# Mutational analysis of a minibinder against a DUF5615 domain-containing protein

The target, a DUF5615 domain-containing protein from unclassified Halobacteriales, was represented by this sequence: MTSELRILCDRSADQRFVDTFERTGWITVIRVEDVLPADAPDRDISEFAEQHDWIVFTEDSDFLNHDHRRGLVRYHPLDNPSPGTVVDALRAIAEAFDDHRDIEQRVPGDWV

The starting design was a 72-residue minibinder: SLERARRELRRVAERLGRDEGVDASEIVRELEGSPPEEIPRAVLEIAHRVPGDARIFAELARAARRLRERMQ

Co-folded model of the target and the binder:
């Protein structure tokens, strides 16, 4: 059984996803602004996520540019995915990866 | 309301104290005693002192966020 996902929501992540993750029992979620200053650069976000083993969740396709490749999940705002569909995709991803730090995926993508 | 946010923070801190063996009163004092803009840093510093499950840390972070929002 895969371990619980630890999701760090970037500032661009829509609140409806944050709210849904908070209600999802196998997801542990925090927001960047819970642990870093409001103007923290992407490098500080990446460092925190790596140091504490969080998966970054963001809408921006080039978040952290090319420097953050371990523990990243992205969604396209134009796809306007429902939070439930995103959670279903996250469950499939969590089950597919033994080491969640290897995750670099788009959701929902082909996962649902 | 501010009073509800303080009660929620105290409840989470007391659970953290029971589950992780840390001083709940100290955690509450540090968070309530911080200006709103410093609360995220205080939460991060508490995380370094709390071993264990990320779930209880996330609950503390959310309670601290609610307190910060009511202080502003």
């Amino acid at each position: 059984m895969t371990s619980e996902l630890r999701i760090l929501c970037d500032r661009s992540a829509d609140q409806r996803f944050v709210d849904t993750f908070e209600r999802t029992g196998w997801i542990t979620v925090i927001r960047v602004e819970d642990v870093l200053p409001a103007d923290a650069p992407d490098r500080d976000i990446s460092e925190f996520a790596e140091q504490h083993d969080w998966i970054v969740f963001t809408e921006d396709s080039d978040f952290l540019n090319h420097d953050h490749r371990r523990g990243l999940v992205r969604y396209h705002p134009l796809d306007n995915p429902s939070p439930g569909t995103v959670v279903d995709a996250l469950r499939a991803i969590a089950e597919a990866f033994d080491d969640h730090r290897d995750i670099e995926q788009r959701v929902p993508g082909d996962w649902v | 309301s501010l009073e509800r946010a303080r009660r929620e923070l105290r409840r989470v801190a007391e659970r953290l104290g029971r589950d992780e063996g840390v001083d709940a009163s100290e955690i509450v004092r540090e968070l309530e005693g911080s200006p709103p803009e410093e609360i995220p840093r205080a939460v991060l510093e508490i995380a370094h002192r709390v071993p264990g499950d990320a779930r209880i840390f996330a609950e503390l972070a959310r309670a601290a966020r609610r307190l910060r929002e009511r202080m502003q």

The site on the target combined helical residues (Glu22, Glu33, Asp34, Val35, Phe48, Gln51, His52), strand residues (Arg6 and Thr28 through Arg31) and loop residues (Glu4, Leu36, Pro37, Trp54). All structures and binding outcomes described here were predicted by computation rather than measured.

The starting binder met this site with its third and fourth helices. From helix 3, Pro40 rested on the target's Val35 and Leu36, and Leu44 on its Phe48. From helix 4, Ala54 lay against the target's Arg6 and Trp54, and Phe57 against its Val35 and Trp54, while binder Arg55, Arg65 and Arg68 supplied polar contacts.

## Pro40 to Gln and Phe57 to Val

Given Pro40 to Gln and Phe57 to Val, the design was expected to bind far less well than the start, which remained the running best. Both original residues had lain against target Val35, with Pro40 also reaching the target's Leu36 and Phe57 its Trp54. The variant could not be placed reliably. A polar glutamine and a smaller valine may have left this hydrophobic patch poorly covered, although their effects were not separated.

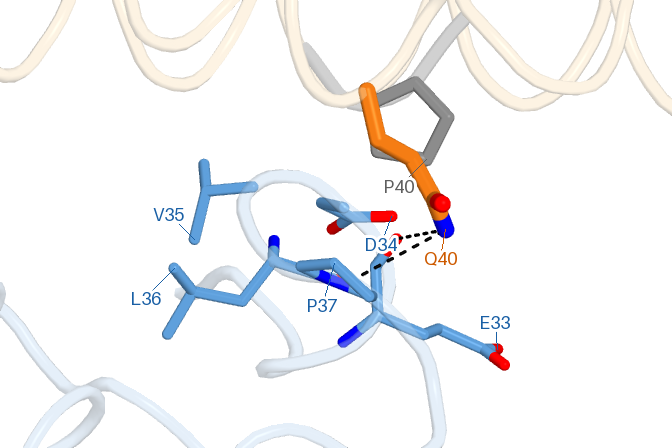
Binder Pro40 to Gln beside target Glu33 through Pro37, with the old side chain in gray, the new one in orange and target residues in blue. Only one of the repeated predictions is pictured each time, with dashes for its possible hydrogen bonds; a bond that most other predictions lack is treated as absent in the text.

## Pro40 to Ala and Arg55 to Lys

Pro40 to Ala with Arg55 to Lys likely made a poorer binder than the running best. Arg55 had formed a salt bridge with target Glu4 and a hydrogen bond to the backbone of target Gly25. Lysine preserved the charge, whereas alanine removed the proline ring that had covered target Val35 and Leu36. No dependable model emerged to show which contacts survived.

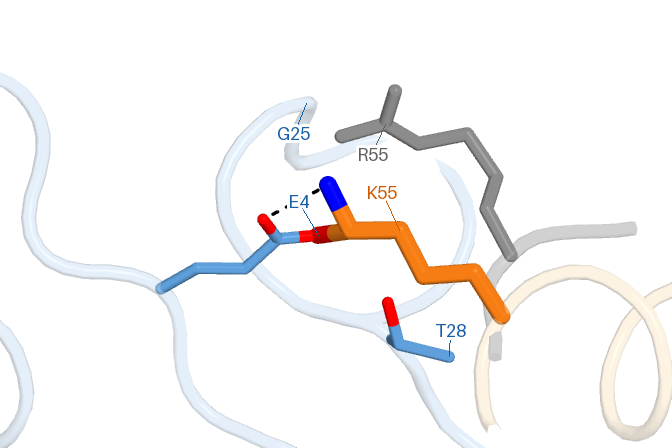
Binder Arg55 to Lys, with target Glu4, Gly25 and Thr28.

## Pro40 to Leu and Val43 to His

In the design carrying Pro40 to Leu and Val43 to His, binding was predicted to be weaker than in the running best. Val43, a helical turn from Pro40, had only grazed target Asp34 and Val35. Larger residues at both positions may have crowded the approach to Val35, but the variant's placement was too uncertain to confirm this.

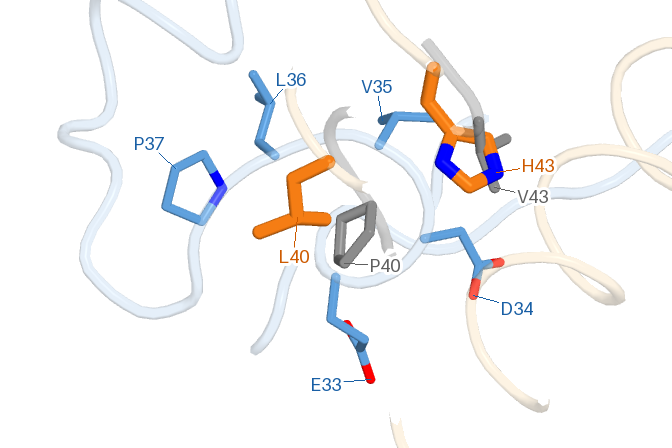
Binder Pro40 to Leu and Val43 to His, with target Glu33 through Pro37.

## Leu44 to Val and Ala58 to Val

With Leu44 to Val and Ala58 to Val, the design was expected to fall far short of the running best. Leu44 had leaned on target Phe48, while Ala58 in helix 4 had lightly brushed the target strand from Thr28 to Ile30. No convincing complex was obtained. Valine shortened one side chain, enlarged the other and is less suited to helices than either, so several explanations were possible.

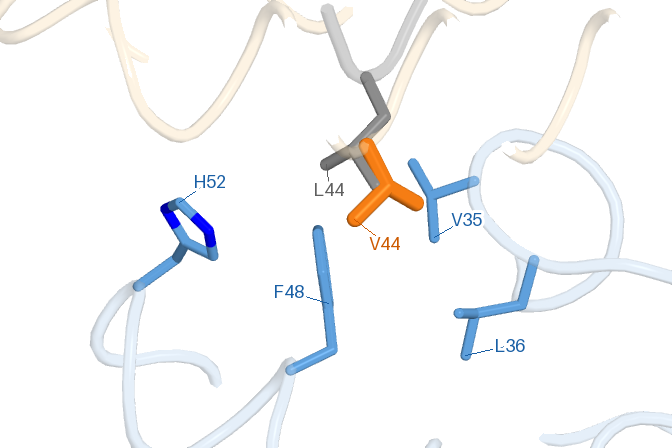
Binder Leu44 to Val, with target Val35, Leu36, Phe48 and His52.

## Leu44 to Thr and Ala61 to Gly

Leu44 to Thr with Ala61 to Gly likely gave a much poorer binder than the running best, still the starting design. Threonine put a hydroxyl where leucine had met target Phe48, and glycine removed the methyl group that had rested on target Asp34. Either could also have loosened its helix. The new contacts could not be modelled with confidence.

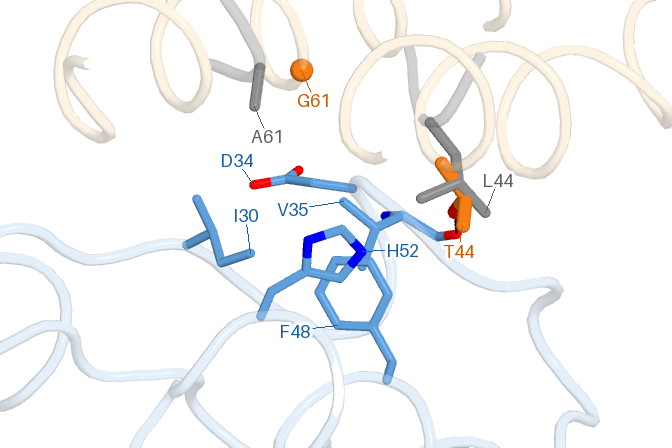
Binder Leu44 to Thr and Ala61 to Gly, with target Ile30, Asp34, Val35, Phe48 and His52.

## Leu44 to Phe and Ala54 to Pro

In the design combining Leu44 to Phe and Ala54 to Pro, predicted binding was stronger than in the running best, and both mutations were carried forward. Phe44 kept the contact with target Phe48 and extended to target Leu36. Pro54 lay against target Arg6 and Trp54 as alanine had, at the beginning of helix 4, where proline is usually well accommodated.

Elsewhere, binder His48 gained a hydrogen bond to target Gln51. Target Asp34 lost its contact with binder Ala61 but gained packing from binder Arg65 and a salt bridge with binder Arg68. Neither mutation could be credited alone.

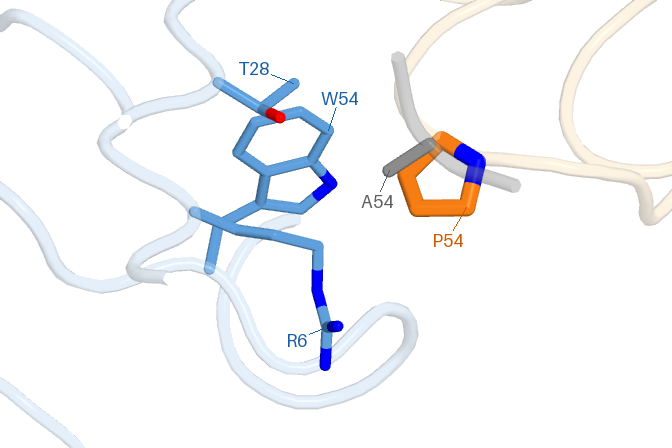
Binder Ala54 to Pro, with target Arg6, Thr28 and Trp54.

## Glu20 to Ala and Arg70 to Ala

Given Glu20 to Ala and Arg70 to Ala, the design was expected to surpass the running best, and it took that place. Neither position, in helices 1 and 4 respectively, touched the target consistently before or after mutation. Binder Ala47 gained contact with target Phe48, while binder Pro54 lost contact with target Trp54. Binder Arg68 lost both its salt bridge with target Asp34 and its proximity to the like-charged target Arg31. These mixed changes did not clearly explain the gain, which may have reflected alanine's preference for helices.

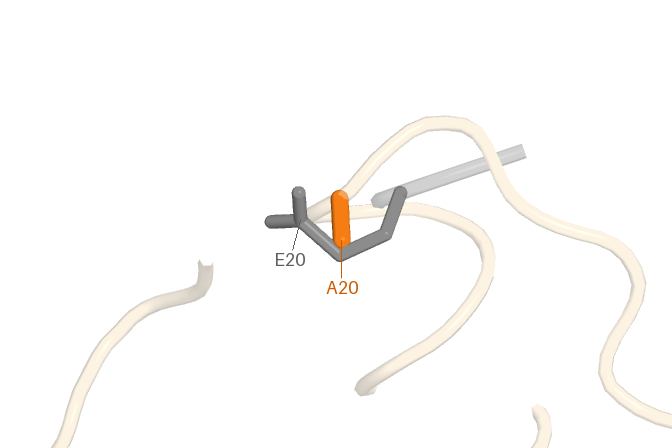
Binder Glu20 to Ala, with no target residue near enough to be drawn.

## Ala58 to Leu

Ala58 to Leu likely produced a far poorer binder than the running best. Alanine had just reached target Thr28, Val29 and Ile30, and with leucine the binder had no well-defined position on the target. This single mutation suggested that the light contact of alanine marked a narrow gap with little room to fill.

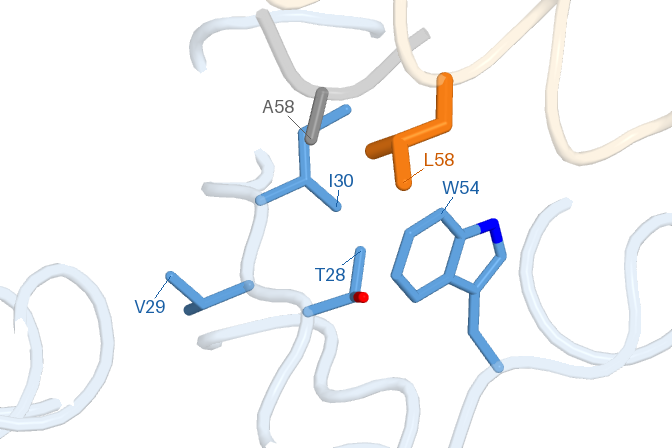
Binder Ala58 to Leu, with target Thr28, Val29, Ile30 and Trp54.

## Ala47 to Met

In the Ala47 to Met design, the modelled association was weaker than in the running best. Methionine in helix 3 touched target Phe48, as alanine had. Binder Arg62 gained contact with target Glu22, but binder Phe57 came away from target Val35. The longer side chain may have shifted the binder at the expense of existing hydrophobic packing.

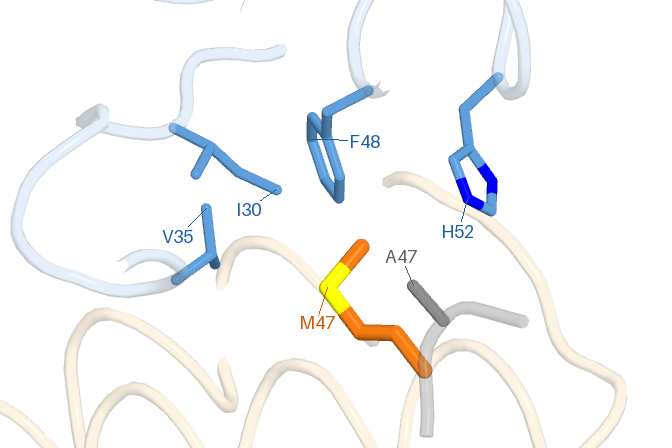
Binder Ala47 to Met, with target Ile30, Val35, Phe48 and His52.

## Pro40 to Leu and Pro54 to Ala

With Pro40 to Leu and Pro54 to Ala, binding was expected to fall far below that of the running best. The prolines had rested on the target, Pro40 on its Val35 and Leu36 and Pro54 on its Arg6, and no reliable arrangement was found without them. Losing rigid residues near the starts of both contacting helices was a plausible cause, though the share of each was unknown.

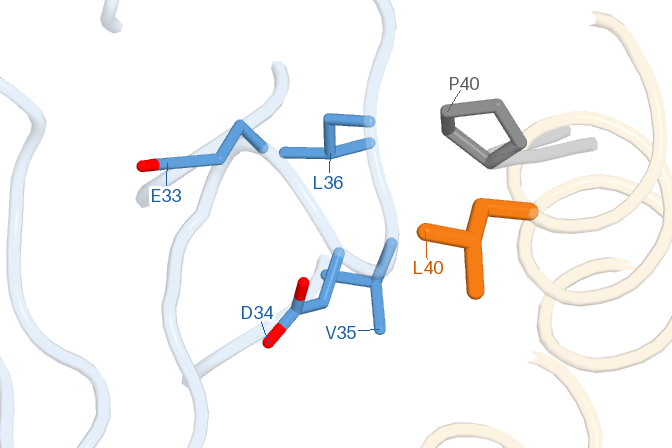
Binder Pro40 to Leu, with target Glu33, Asp34, Val35 and Leu36.

## Pro54 to Glu

Pro54 to Glu likely made a poorer binder than the running best. Glutamate lay against target Arg6, as proline had, but formed no salt bridge despite the complementary charges. The unchanged contacts did not account for the loss, although a flexible, charged residue may have been costlier to hold at the interface than proline.

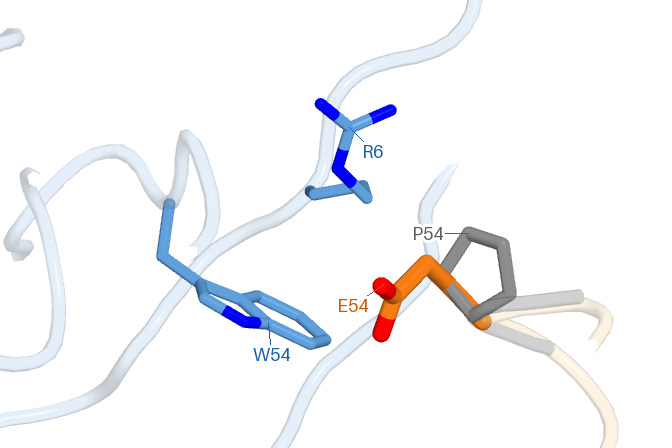
Binder Pro54 to Glu, with target Arg6 and Trp54.

## Phe44 to Gly

In the Phe44 to Gly design, binding was computed to be far stronger than in the running best, and the mutation was retained. Phenylalanine had pressed against target Leu36 and Phe48, whereas glycine only skimmed target Val35 and Phe48. New contacts nevertheless appeared along helix 3: binder Pro40 with target Asp34, binder Arg41 with target Pro37, and binder Ala47 with target His52.

Removing the side chain probably let the helix settle closer, outweighing glycine's usual cost to helix stability. The valine and threonine tried earlier would not have freed as much space, and both had been accompanied by other mutations.

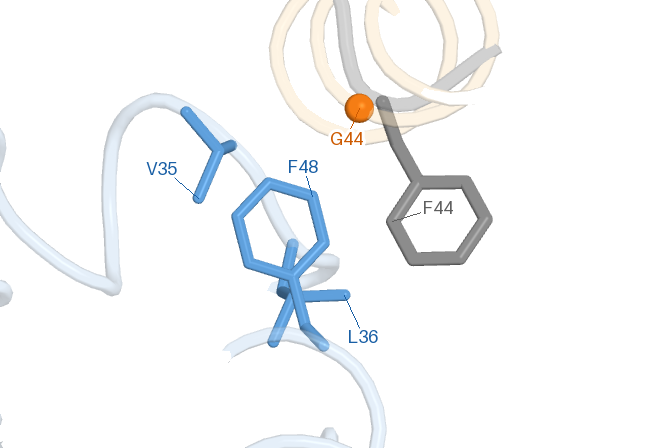
Binder Phe44 to Gly, with target Val35, Leu36 and Phe48.

## His48 to Ser and Arg55 to Lys

Given His48 to Ser and Arg55 to Lys, the design was expected to roughly equal the running best and was not adopted. Serine kept a hydrogen bond to target His52 but lost histidine's packing against it. Lysine preserved the salt bridge with target Glu4 and the contact with target Thr28, and added a hydrogen bond to the backbone of target Gly25. Conserving the polar interactions apparently sufficed.

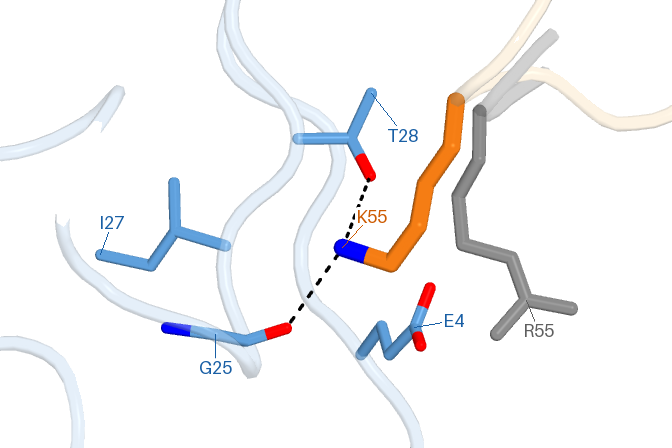
Binder Arg55 to Lys, with target Glu4, Gly25, Ile27 and Thr28.

## Arg41 to Trp and His48 to Asn

Arg41 to Trp with His48 to Asn likely left the binder on par with the running best, and neither was kept. Tryptophan rested on target Pro37, as arginine had. Asparagine, like serine, hydrogen-bonded to target His52 without packing against it. Both helix 3 positions thus appeared tolerant of quite different side chains.

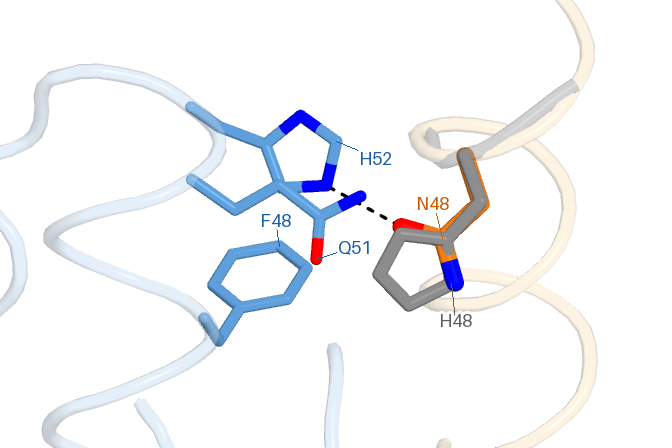
Binder His48 to Asn, with target Phe48, Gln51 and His52.

## Ala58 to Thr

In the Ala58 to Thr design, predicted binding was far weaker than in the running best. Threonine made fuller contact than alanine, meeting target Thr28, Ile30 and Trp54. However, packing was lost between binder His48 and target His52, and between binder Arg55 and target Thr28. The added bulk probably wedged the surfaces apart, an interpretation consistent with the valine and leucine designs at this position.

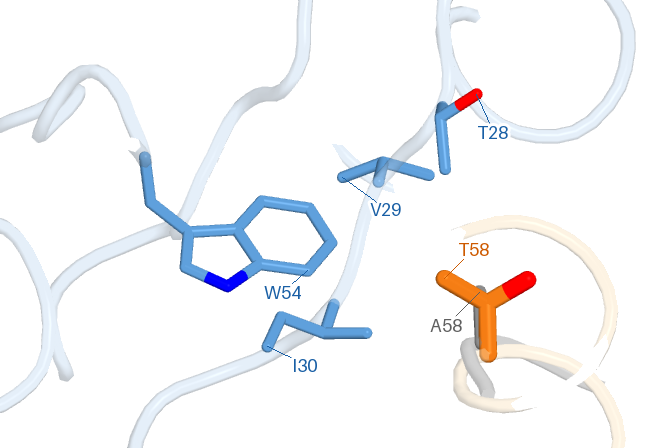
Binder Ala58 to Thr, with target Thr28, Val29, Ile30 and Trp54.

## Ala47 to Val and Arg65 to Tyr

With Ala47 to Val and Arg65 to Tyr, the design was expected to bind much less well than the running best. Ala47 had fitted against target Phe48 and His52. Arg65 had formed salt bridges with target Glu22 and Asp34, despite lying against the positively charged target Arg31. The variant's placement remained unresolved, and crowding by valine, loss of the arginine's charge, or both could have been responsible.

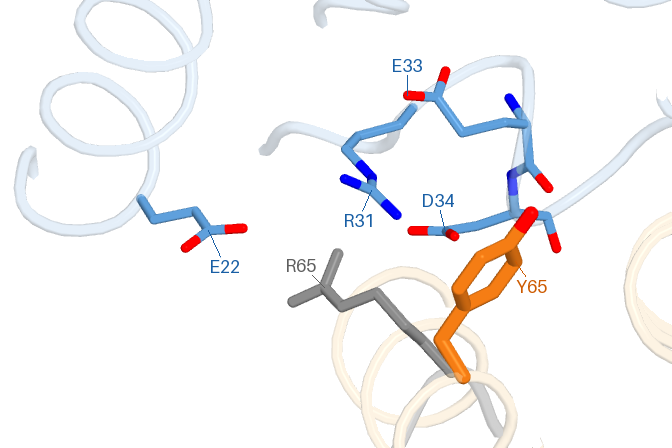
Binder Arg65 to Tyr, with the variant superimposed on the earlier design's pose, beside target Glu22, Arg31, Glu33 and Asp34.

## The best design and the preferences of the target

The best design overall was the one obtained with Phe44 to Gly, and it was predicted to bind far better than the start. Relative to the start, it carried Glu20 to Ala, Leu44 to Gly, Ala54 to Pro and Arg70 to Ala, and its interface was modelled with confidence.

Its sequence was: SLERARRELRRVAERLGRDAGVDASEIVRELEGSPPEEIPRAVGEIAHRVPGDPRIFAELARAARRLREAMQ

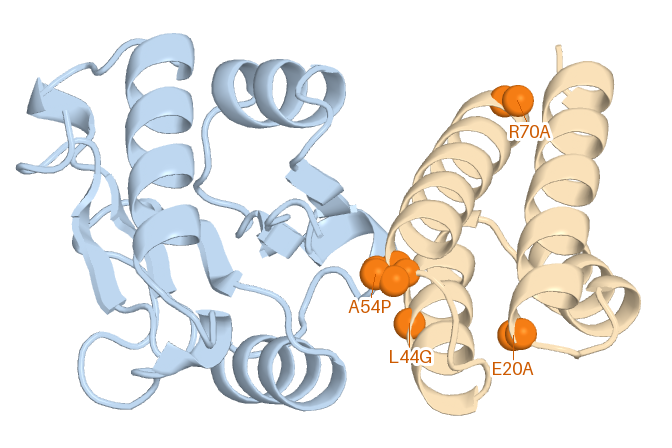
The whole final complex, with the target in pale blue, the binder in pale orange and side chains that differ from the start as orange spheres.

The predictions favored small residues where the binder's helices approached the target: glycine at 44, alanine at 47 against target Phe48 and His52, and alanine at 58 opposite the target strand. Around them, binder Phe57 covered target Val35, Phe48 and Trp54, binder Pro54 met target Arg6 and Trp54, and binder Pro40 met target Asp34 and Val35. Every design lacking Pro40 or Phe57 fared worse, although neither was mutated alone. Away from the interface, alanines at 20 and 70 were favored as a pair.

For polar contacts, the best-ranked designs had arginine or lysine at 55 for target Glu4, arginine at 65 for target Glu22 and Asp34, and a hydrogen-bonding residue at 48 for target His52. Position 41 accepted arginine or tryptophan against target Pro37. The predictions argued against glutamate at 54, a bulky ring at 44, and enlargement of 47 or especially 58. On this target, they favored a close fit of whole helices over fuller contact by a single side chain.